Designing a minibinder against CoA pyrophosphatase

The surface that this binder covers on CoA pyrophosphatase includes a histidine-rich loop, a short glycine and threonine turn, an exposed strand, and a hydrophobic patch of aliphatic and aromatic side chains. The binder has 63 residues and three helices. All structures and outcomes here come from computational prediction, not measurement, and real binding may differ.

The target sequence is: MIEAELRARLARPVAVAERRDIADSTAQGLAAAVLVPIILDPSPRILLTKRATHLRHHAGQVSFPGGRIDAQDASPEAAALREAWEEIAMPAGAVDLIGRLSNIETGTGFLVTPVIGLLAPGVPLHPAAEEVAEILTLPLSVLLDPEQPKRQRMKLKTGDWRDIWVWPHDDHYIWGATAAILLDLAQRLRDHA

The starting binder is: SDEELAFEIAKDLFVYGKWKKLTEEKYEFLKKVVSKYFEVDPNDDNQVIIAMRLFYEDMRKKQ

Co-folded model of the target and the binder:
């Protein structure tokens, strides 16, 4: 998929209601922003991070660079770029911001604003070892696979089920808000290709 | 109660990101409490962490 197609499919205006919801959640300390970095090369890739952990049995969670929106952040875009710098030393000047995905409300009560940024290949990135164990990539072609993501079910002791979305790619296990953001991105990229 | 303590541990992890402060003892305690509610393979860390998150979400709704 070429850069021009990405820009065309991912450009959208931000609705007034979305801006108001972000402002309200920011005032409550319940707003977050993530950067969805797309590395532009012949095979485009989505950049993700794996959380650092000191427990031998804990696999570490895969997520986008990001975090809470602070009062001093001028926008969700500013927060996403600040967090990407703090976590992996991604220079803000290397990122071409092209739009947002839909805000997503997490099961933890946060309102997350995903911000899409284009990145040239070969930009030096350095994980902050106390926060990030690994920088990893997901080929954009995985999002174009109509059989992804997979629905996985967790069984309750009551006999009921809870469904979750999982992107099982290589040794990555991507679920939760990260999986939901990838699904929104995938749906926009699959639409009328 | 065990559920209230497990809820606070899970909040520290999933809301406040205090993974660096998580001890093996707290991890095993949270896993034990969560296993009362979910059929999870205790040796599958992915299932365990997902169940811990779902436990937190369910307990939060009771607030």
């Amino acid at each position: 998929m070429i850069e021009a197609e990405l820009r065309a499919r991912l450009a959208r205006p931000v609705a007034v209601a979305e801006r108001r919801d972000i402002a309200d959640s920011t005032a409550q300390g319940l707003a977050a922003a993530v950067l969805v970095p797309i590395i532009l090369d012949p095979s485009p890739r989505i950049l993700l991070t794996k959380r650092a952990t000191h427990l031998r049995h804990h696999a570490g969670q895969v997520s986008f660079p990001g975090g809470r929106i602070d009062a001093q952040d001028a926008s969700p875009e500013a927060a996403a770029l600040r967090e990407a710098w703090e976590e992996i030393a991604m220079p803000a000047g290397a990122v071409d911001l092209i739009g947002r995905l839909s805000n997503i409300e997490t099961g933890t009560g946060f309102l997350v604003t995903p911000v899409i940024g284009l990145l040239a290949p070969g930009v030096p990135l350095h994980p902050a070892a106390e926060e990030v164990a690994e920088i990893l990539t997901l080929p954009l072609s995985v999002l174009l696979d109509p059989e992804q993501p997979k629905r996985q079910r967790m069984k309750l002791k009551t006999g009921d089920w809870r469904d979750i979305w999982v992107w099982p790619h290589d040794d990555h296990y991507i679920w939760g808000a990260t999986a939901a953001i990838l699904l929104d991105l995938a749906q926009r990229l699959r639409d009328h290709a | 109660s065990d559920e209230e303590l497990a809820f606070e541990i899970a909040k520290d992890l999933f809301v406040y990101g205090k993974w660096k402060k998580l001890t093996e003892e707290k991890y095993e305690f949270l896993k034990k409490v969560v296993s009362k509610y979910f059929e999870v393979d205790p040796n599958d860390d992915n299932q365990v962490i997902i169940a811990m998150r779902l436990f937190y979400e369910d307990m939060r709704k009771k607030q």

Each step makes one mutation in the parent, the best binder so far.

1. Should we expect p.Lys36Gln, at a helix 2 lysine that only grazes target Lys157, to boost binding? No, expect no change. Glutamine grazes the same residue, which suggests that the charge matters little here, and the parent stays.

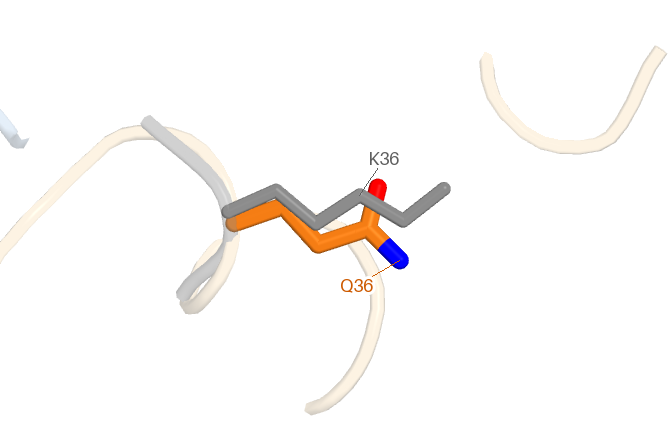
The p.Lys36Gln site, with the old side chain gray and the new one orange; target residues, blue in close-ups, are too distant to appear here. These views use one predicted model apiece and draw its polar contacts as dashes; some don't hold up in repeat predictions, and the text doesn't count them.

2. Binder Asp45, in helix 3, rests against target His57. Would p.Asp45Thr compromise the binder's hold? Unlikely; the predicted hold stays the same, so we keep aspartate. Threonine hydrogen-bonds to the backbone of target His57 and touches His58, but binder Leu22 loses its backbone hydrogen bond to target His54, perhaps cancelling the gain.

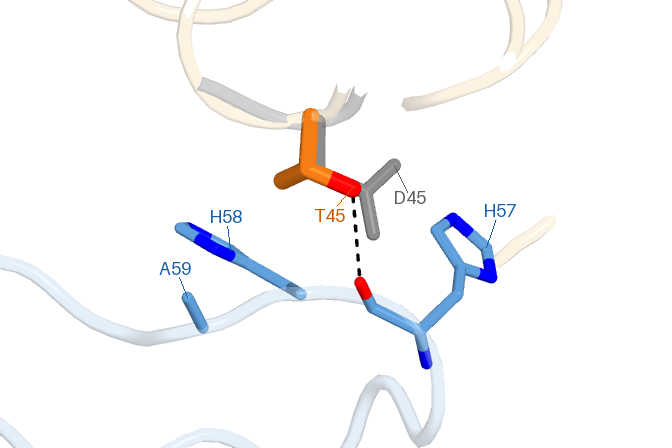
The p.Asp45Thr site with target His57, His58 and Ala59.

3. Binder Arg60, in helix 3, hydrogen-bonds to the backbone of target Gly107 and lies against Thr108. Is the p.Arg60Leu variant worse at binding than the parent? No, they are predicted to be comparable, and the parent stays. Leucine only brushes Gly107, while contacts shift around binder Trp19 and Lys20. The arginine's contacts seem dispensable.

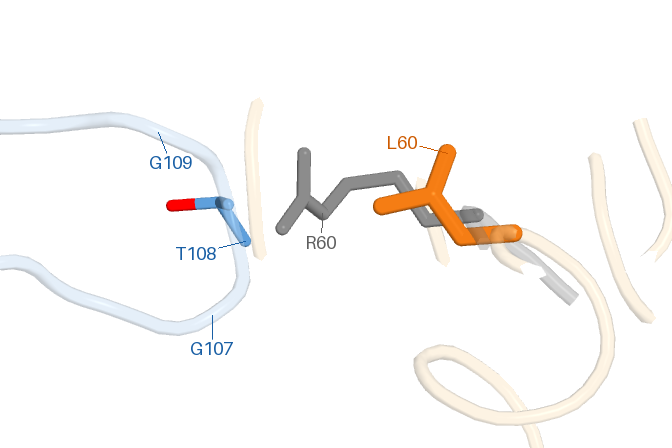
The p.Arg60Leu site with target Gly107, Thr108 and Gly109.

4. Does p.Gln47Leu, at a helix 3 glutamine that scarcely reaches target Met154, weaken binding? No, modelled binding looks unaffected. Leucine settles against target Gln152, apparently burying too little surface to matter, and is not kept.

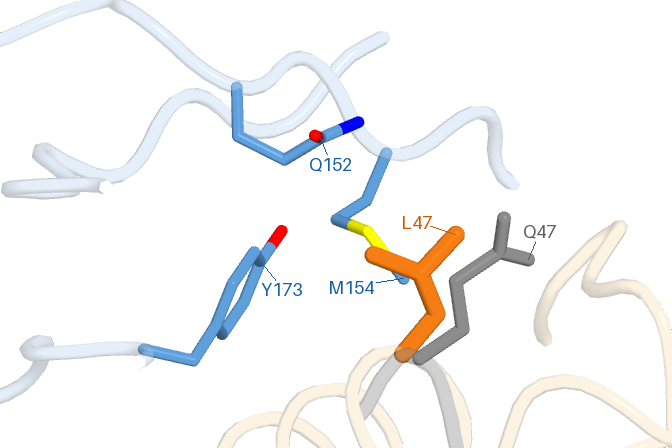
The p.Gln47Leu site with target Gln152, Met154 and Tyr173.

5. Binder Trp19, in the loop after helix 1, presses against target Arg51, His58 and Gln61. What consequence does p.Trp19Gln have? Predicted binding becomes stronger, and this variant becomes the parent. Glutamine makes no lasting contact, and binder Lys20 loses its salt bridge to target Glu130. However, binder Lys18 gains salt bridges to target Glu83 and Glu87 and a hydrogen bond to the Gly66 backbone. Removing the bulky ring probably lets the loop bring its lysine into this acidic site.

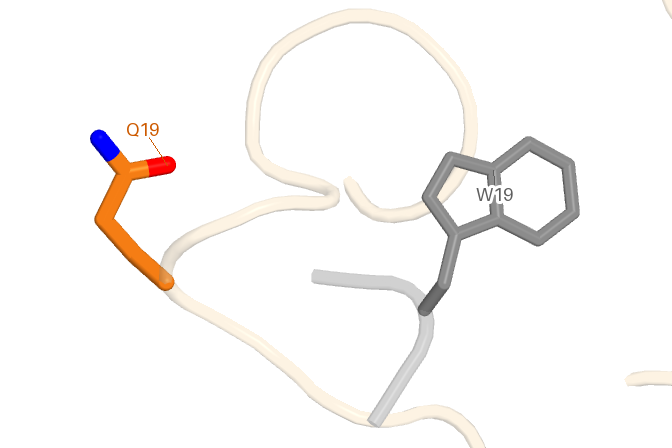
The p.Trp19Gln site, with the old binder laid onto the new pose and no target residue near enough to draw.

6. Binder Glu39, in the loop after helix 2, pairs backbone to backbone with target Lys155 and lies against Lys155 and Lys157. With p.Glu39Asp, would the complex be more or less stable? About equally stable, by prediction, so glutamate stays. Aspartate forms a salt bridge with Lys157 and keeps the backbone hydrogen bond, which may matter more than side-chain length.

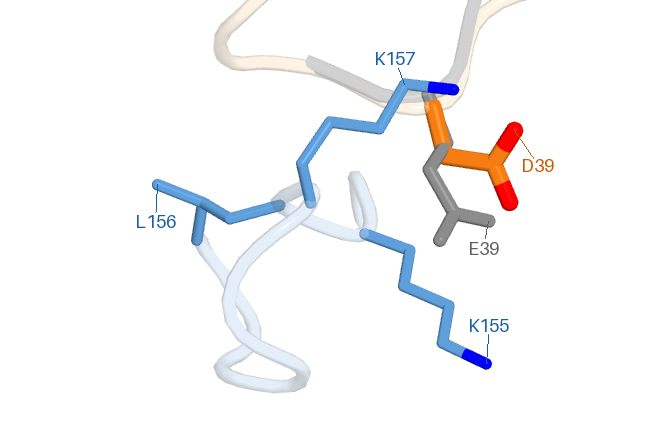
The p.Glu39Asp site with target Lys155, Leu156 and Lys157.

7. Binder Lys18 now reaches from its loop to target Glu83, Glu87, Glu131 and the Gly66 backbone. Should we expect p.Lys18Leu to boost binding? No, expect a decline, so lysine stays. Leucine finds no stable partner. Binder Leu13, Tyr16 and Leu22 pick up some packing, but this apparently cannot replace a positive charge among several carboxylates.

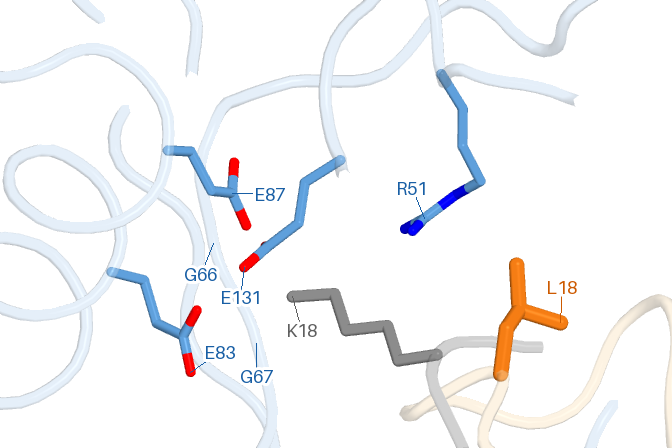
The p.Lys18Leu site with target Arg51, Gly66, Gly67, Glu83, Glu87 and Glu131.

8. Would p.Glu39Arg, reversing the loop charge beside target Lys155 and Lys157, compromise the hold? Unlikely; the computed hold is much the same, and the parent stays. Arginine puts a like charge near Lys155 but preserves the backbone hydrogen bond. With either charge tolerated, this position probably works through its main chain.

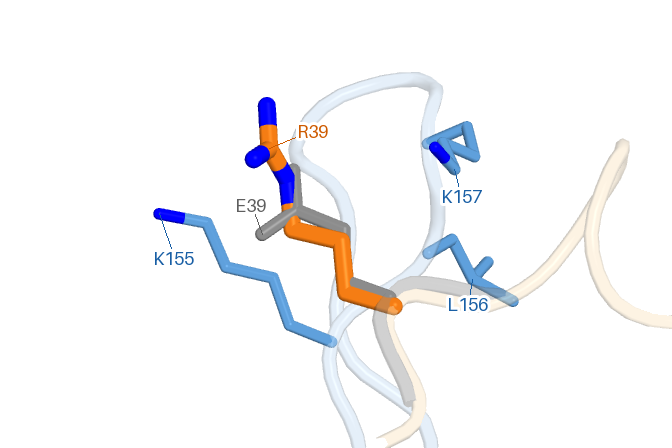
The p.Glu39Arg site with target Lys155, Leu156 and Lys157.

9. Binder Leu13, in helix 1, only skims target His58. Is the p.Leu13Ser variant worse at binding than the parent? Yes, it is predicted to be worse and is dropped. Serine just reaches target Arg51, while binder Lys18 loses its links to target Gly66 and Glu83. Leucine's hydrophobic bulk may help position the loop that follows.

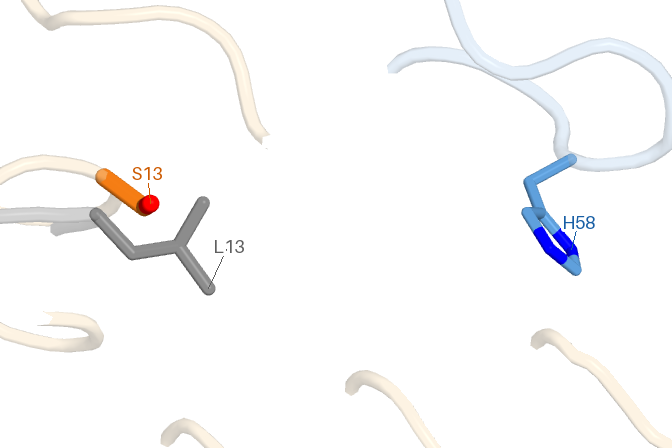
The p.Leu13Ser site with target His58.

10. In this parent, binder Asp45 sits against target His57 and Ala59. Does p.Asp45Ile weaken binding? Yes, in the prediction it does, and aspartate stays. Isoleucine touches the same pair, while binder Val15 parts from target Thr108 and binder Lys21 from target Glu130. Each loss also occurs in a neutral step, so the contacts do not clearly explain this decline.

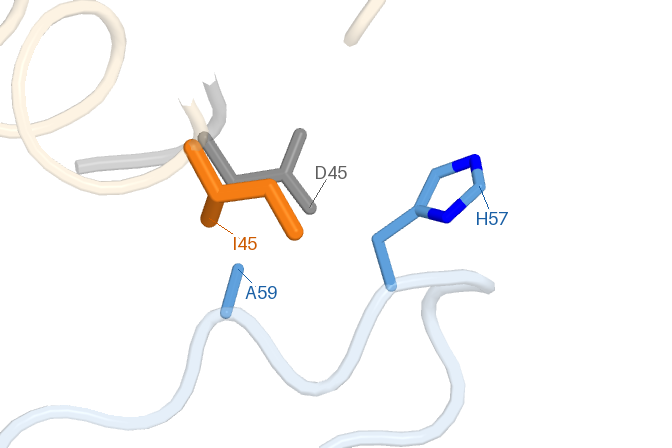
The p.Asp45Ile site with target His57 and Ala59.

11. Binder Glu24, in helix 2, leans on target Leu55 and hydrogen-bonds to the Arg56 backbone. What does p.Glu24Tyr do to binding? Modelled binding becomes weaker, so we keep glutamate. Tyrosine loses the hydrogen bond and hardly meets Leu55, and binder Lys18 lets go of target Gly66 and Glu83. Glutamate probably anchors the pose in a way that new packing by binder Phe14 and Tyr16 cannot replace.

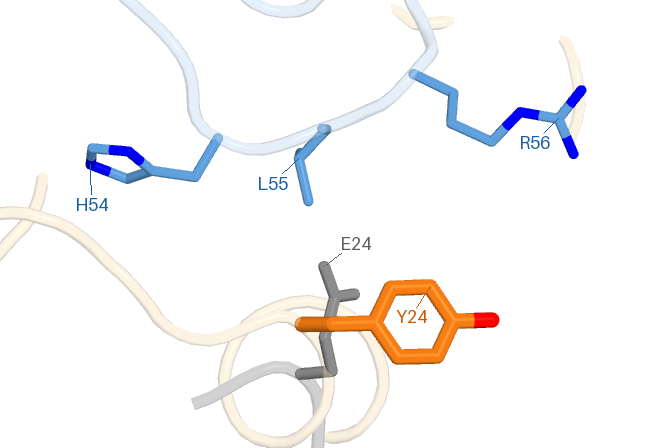
The p.Glu24Tyr site with target His54, Leu55 and Arg56.

12. Binder Ile50, in helix 3, nestles among target Met154, Ile164, Tyr173 and Trp175. If p.Ile50Val goes in, is the complex more or less stable? More stable, by prediction, and this becomes the parent. Valine keeps the same partners with one carbon fewer. It may fit the hydrophobic patch more comfortably, though the contacts alone do not show why.

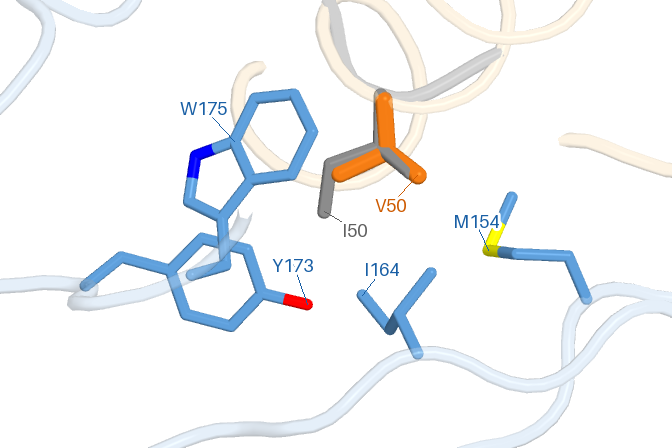
The p.Ile50Val site with target Met154, Ile164, Tyr173 and Trp175.

13. Binder Gln19 has no steady partner on the target. Should we expect p.Gln19Trp, restoring the loop's original ring, to boost binding? No, expect a decline, so glutamine stays. Tryptophan meets target Arg51 and Gln61, and its backbone hydrogen-bonds to Thr53, but binder Lys18 loses target Gly66, Glu83 and Glu87. This mirrors step 5 and suggests that the ring and the lysine favor incompatible poses.

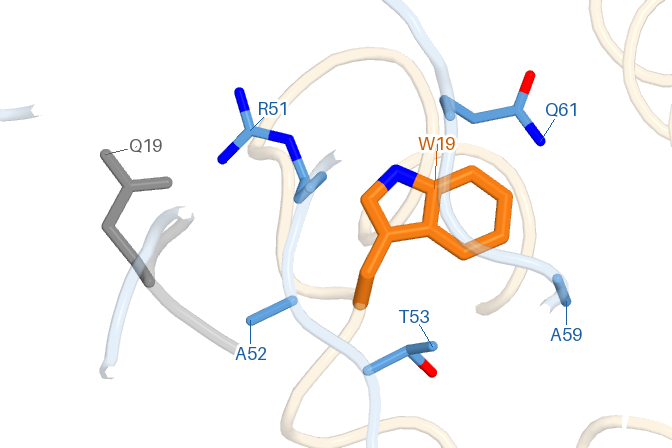
The p.Gln19Trp site, with the old binder laid onto the new pose, beside target Arg51, Ala52, Thr53, Ala59 and Gln61.

14. Binder Arg53, in helix 3, lies against target Thr108 and Trp175. Would p.Arg53Gln compromise the hold? Unlikely; the hold is predicted to tighten, giving a new parent. Glutamine touches the same residues, so the contacts leave the gain unexplained. A shorter, neutral side chain may be cheaper to bury beside the hydrophobic patch.

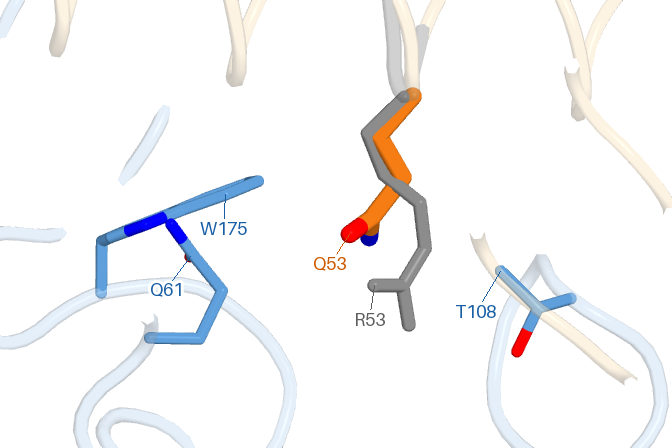
The p.Arg53Gln site with target Gln61, Thr108 and Trp175.

15. Binder Ile49, in helix 3, contacts target His58 and Gln61. Does the p.Ile49Val variant bind worse than the parent? No, their computed binding is comparable, and isoleucine stays. Valine retains Gln61 but loses His58, so that extra reach seems unnecessary.

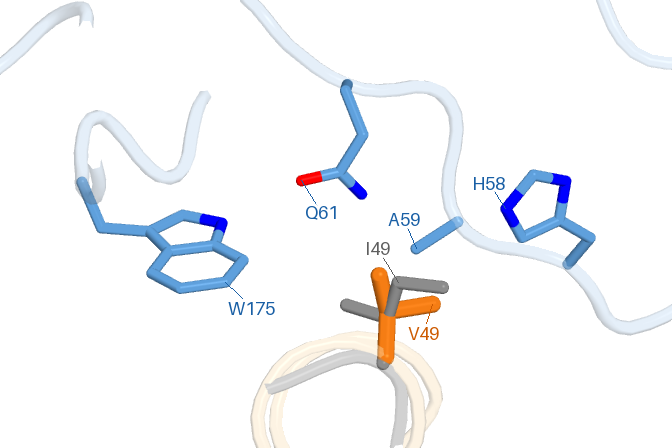
The p.Ile49Val site with target His58, Ala59, Gln61 and Trp175.

16. Does p.Asp45Gln, removing the charge that rests against target His57 and Ala59, weaken binding? No, predicted binding looks unaffected, and the parent stays. Glutamine keeps both contacts, suggesting that they need no negative charge.

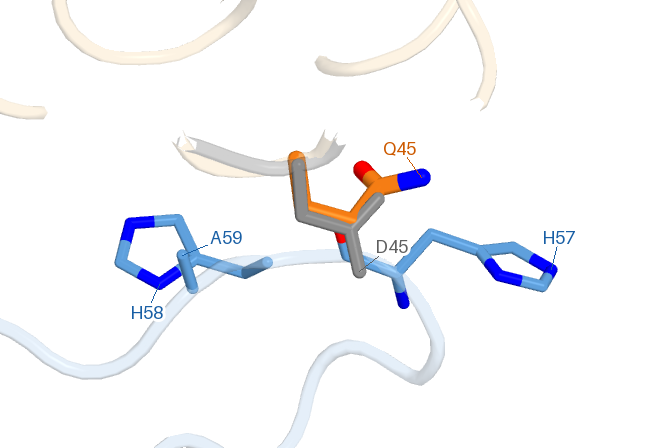
The p.Asp45Gln site with target His57, His58 and Ala59.

17. Binder Glu28, in helix 2, makes only glancing contact with target His57. What consequence does p.Glu28His have for binding? None is predicted, so glutamate stays. Histidine makes no persistent contact, probably because this position lies at the interface's edge.

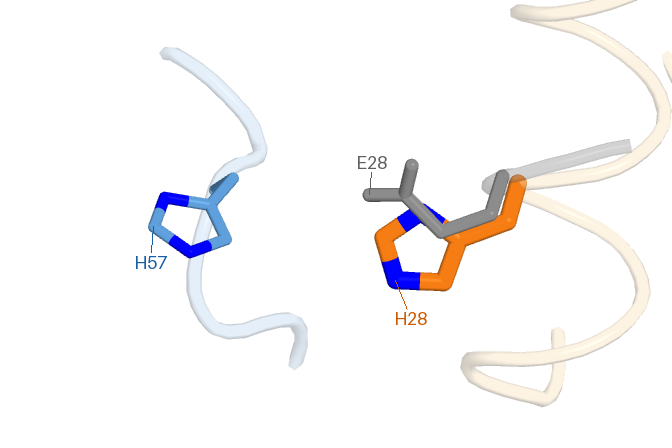
The p.Glu28His site with target His57.

18. If p.Asp45Val replaces the aspartate beside target His57 and Ala59, is the complex more or less stable? About equally stable in the model, and the parent stays. Valine keeps only the His57 contact. Since threonine and valine are tolerated, neither branching nor hydrophobic character alone seems to explain isoleucine's decline, though the parents differ.

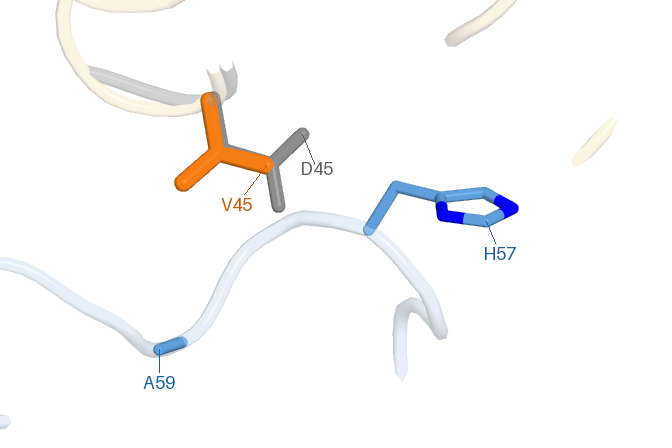
The p.Asp45Val site with target His57 and Ala59.

The best design carries p.Trp19Gln, p.Ile50Val and p.Arg53Gln. It is predicted to bind far better than the starting binder, with a confidently modelled interface.

Its sequence is: SDEELAFEIAKDLFVYGKQKKLTEEKYEFLKKVVSKYFEVDPNDDNQVIVAMQLFYEDMRKKQ

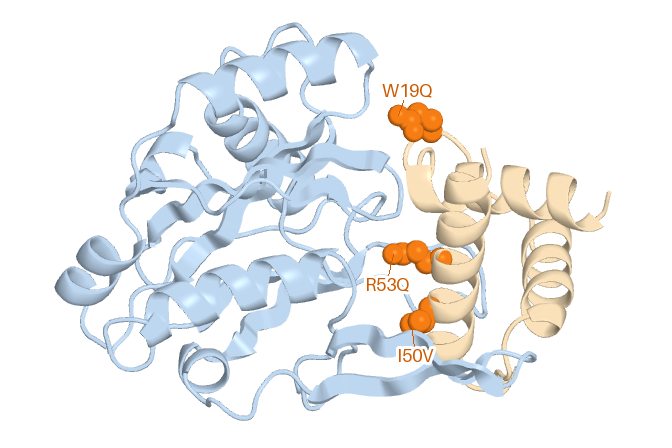
The final complex, with the target pale blue, the binder pale orange and the side chains that differ from the start as orange spheres.

So what does this target want from a binder? The predictions favor a lysine at binder position 18 reaching target Glu83, Glu87 and Glu131, apparently supported by leucine at 13, glutamine at 19 and a glutamate at 24 bonded to the target backbone. In helix 3, they favor a small hydrophobic valine at 50 against target Met154, Ile164, Tyr173 and Trp175, and a neutral glutamine at 53 beside target Thr108 and Trp175. Binder Tyr37 and Glu39 pair with the target backbone at Lys157 and Lys155, respectively, and position 39 accepts either charge.

In the binder, the predictions disfavor leucine at 18, serine at 13, tyrosine at 24, isoleucine at 45 and tryptophan at 19. Above all, they argue against gaining packing at the cost of pulling Lys18 away from the target's acidic site.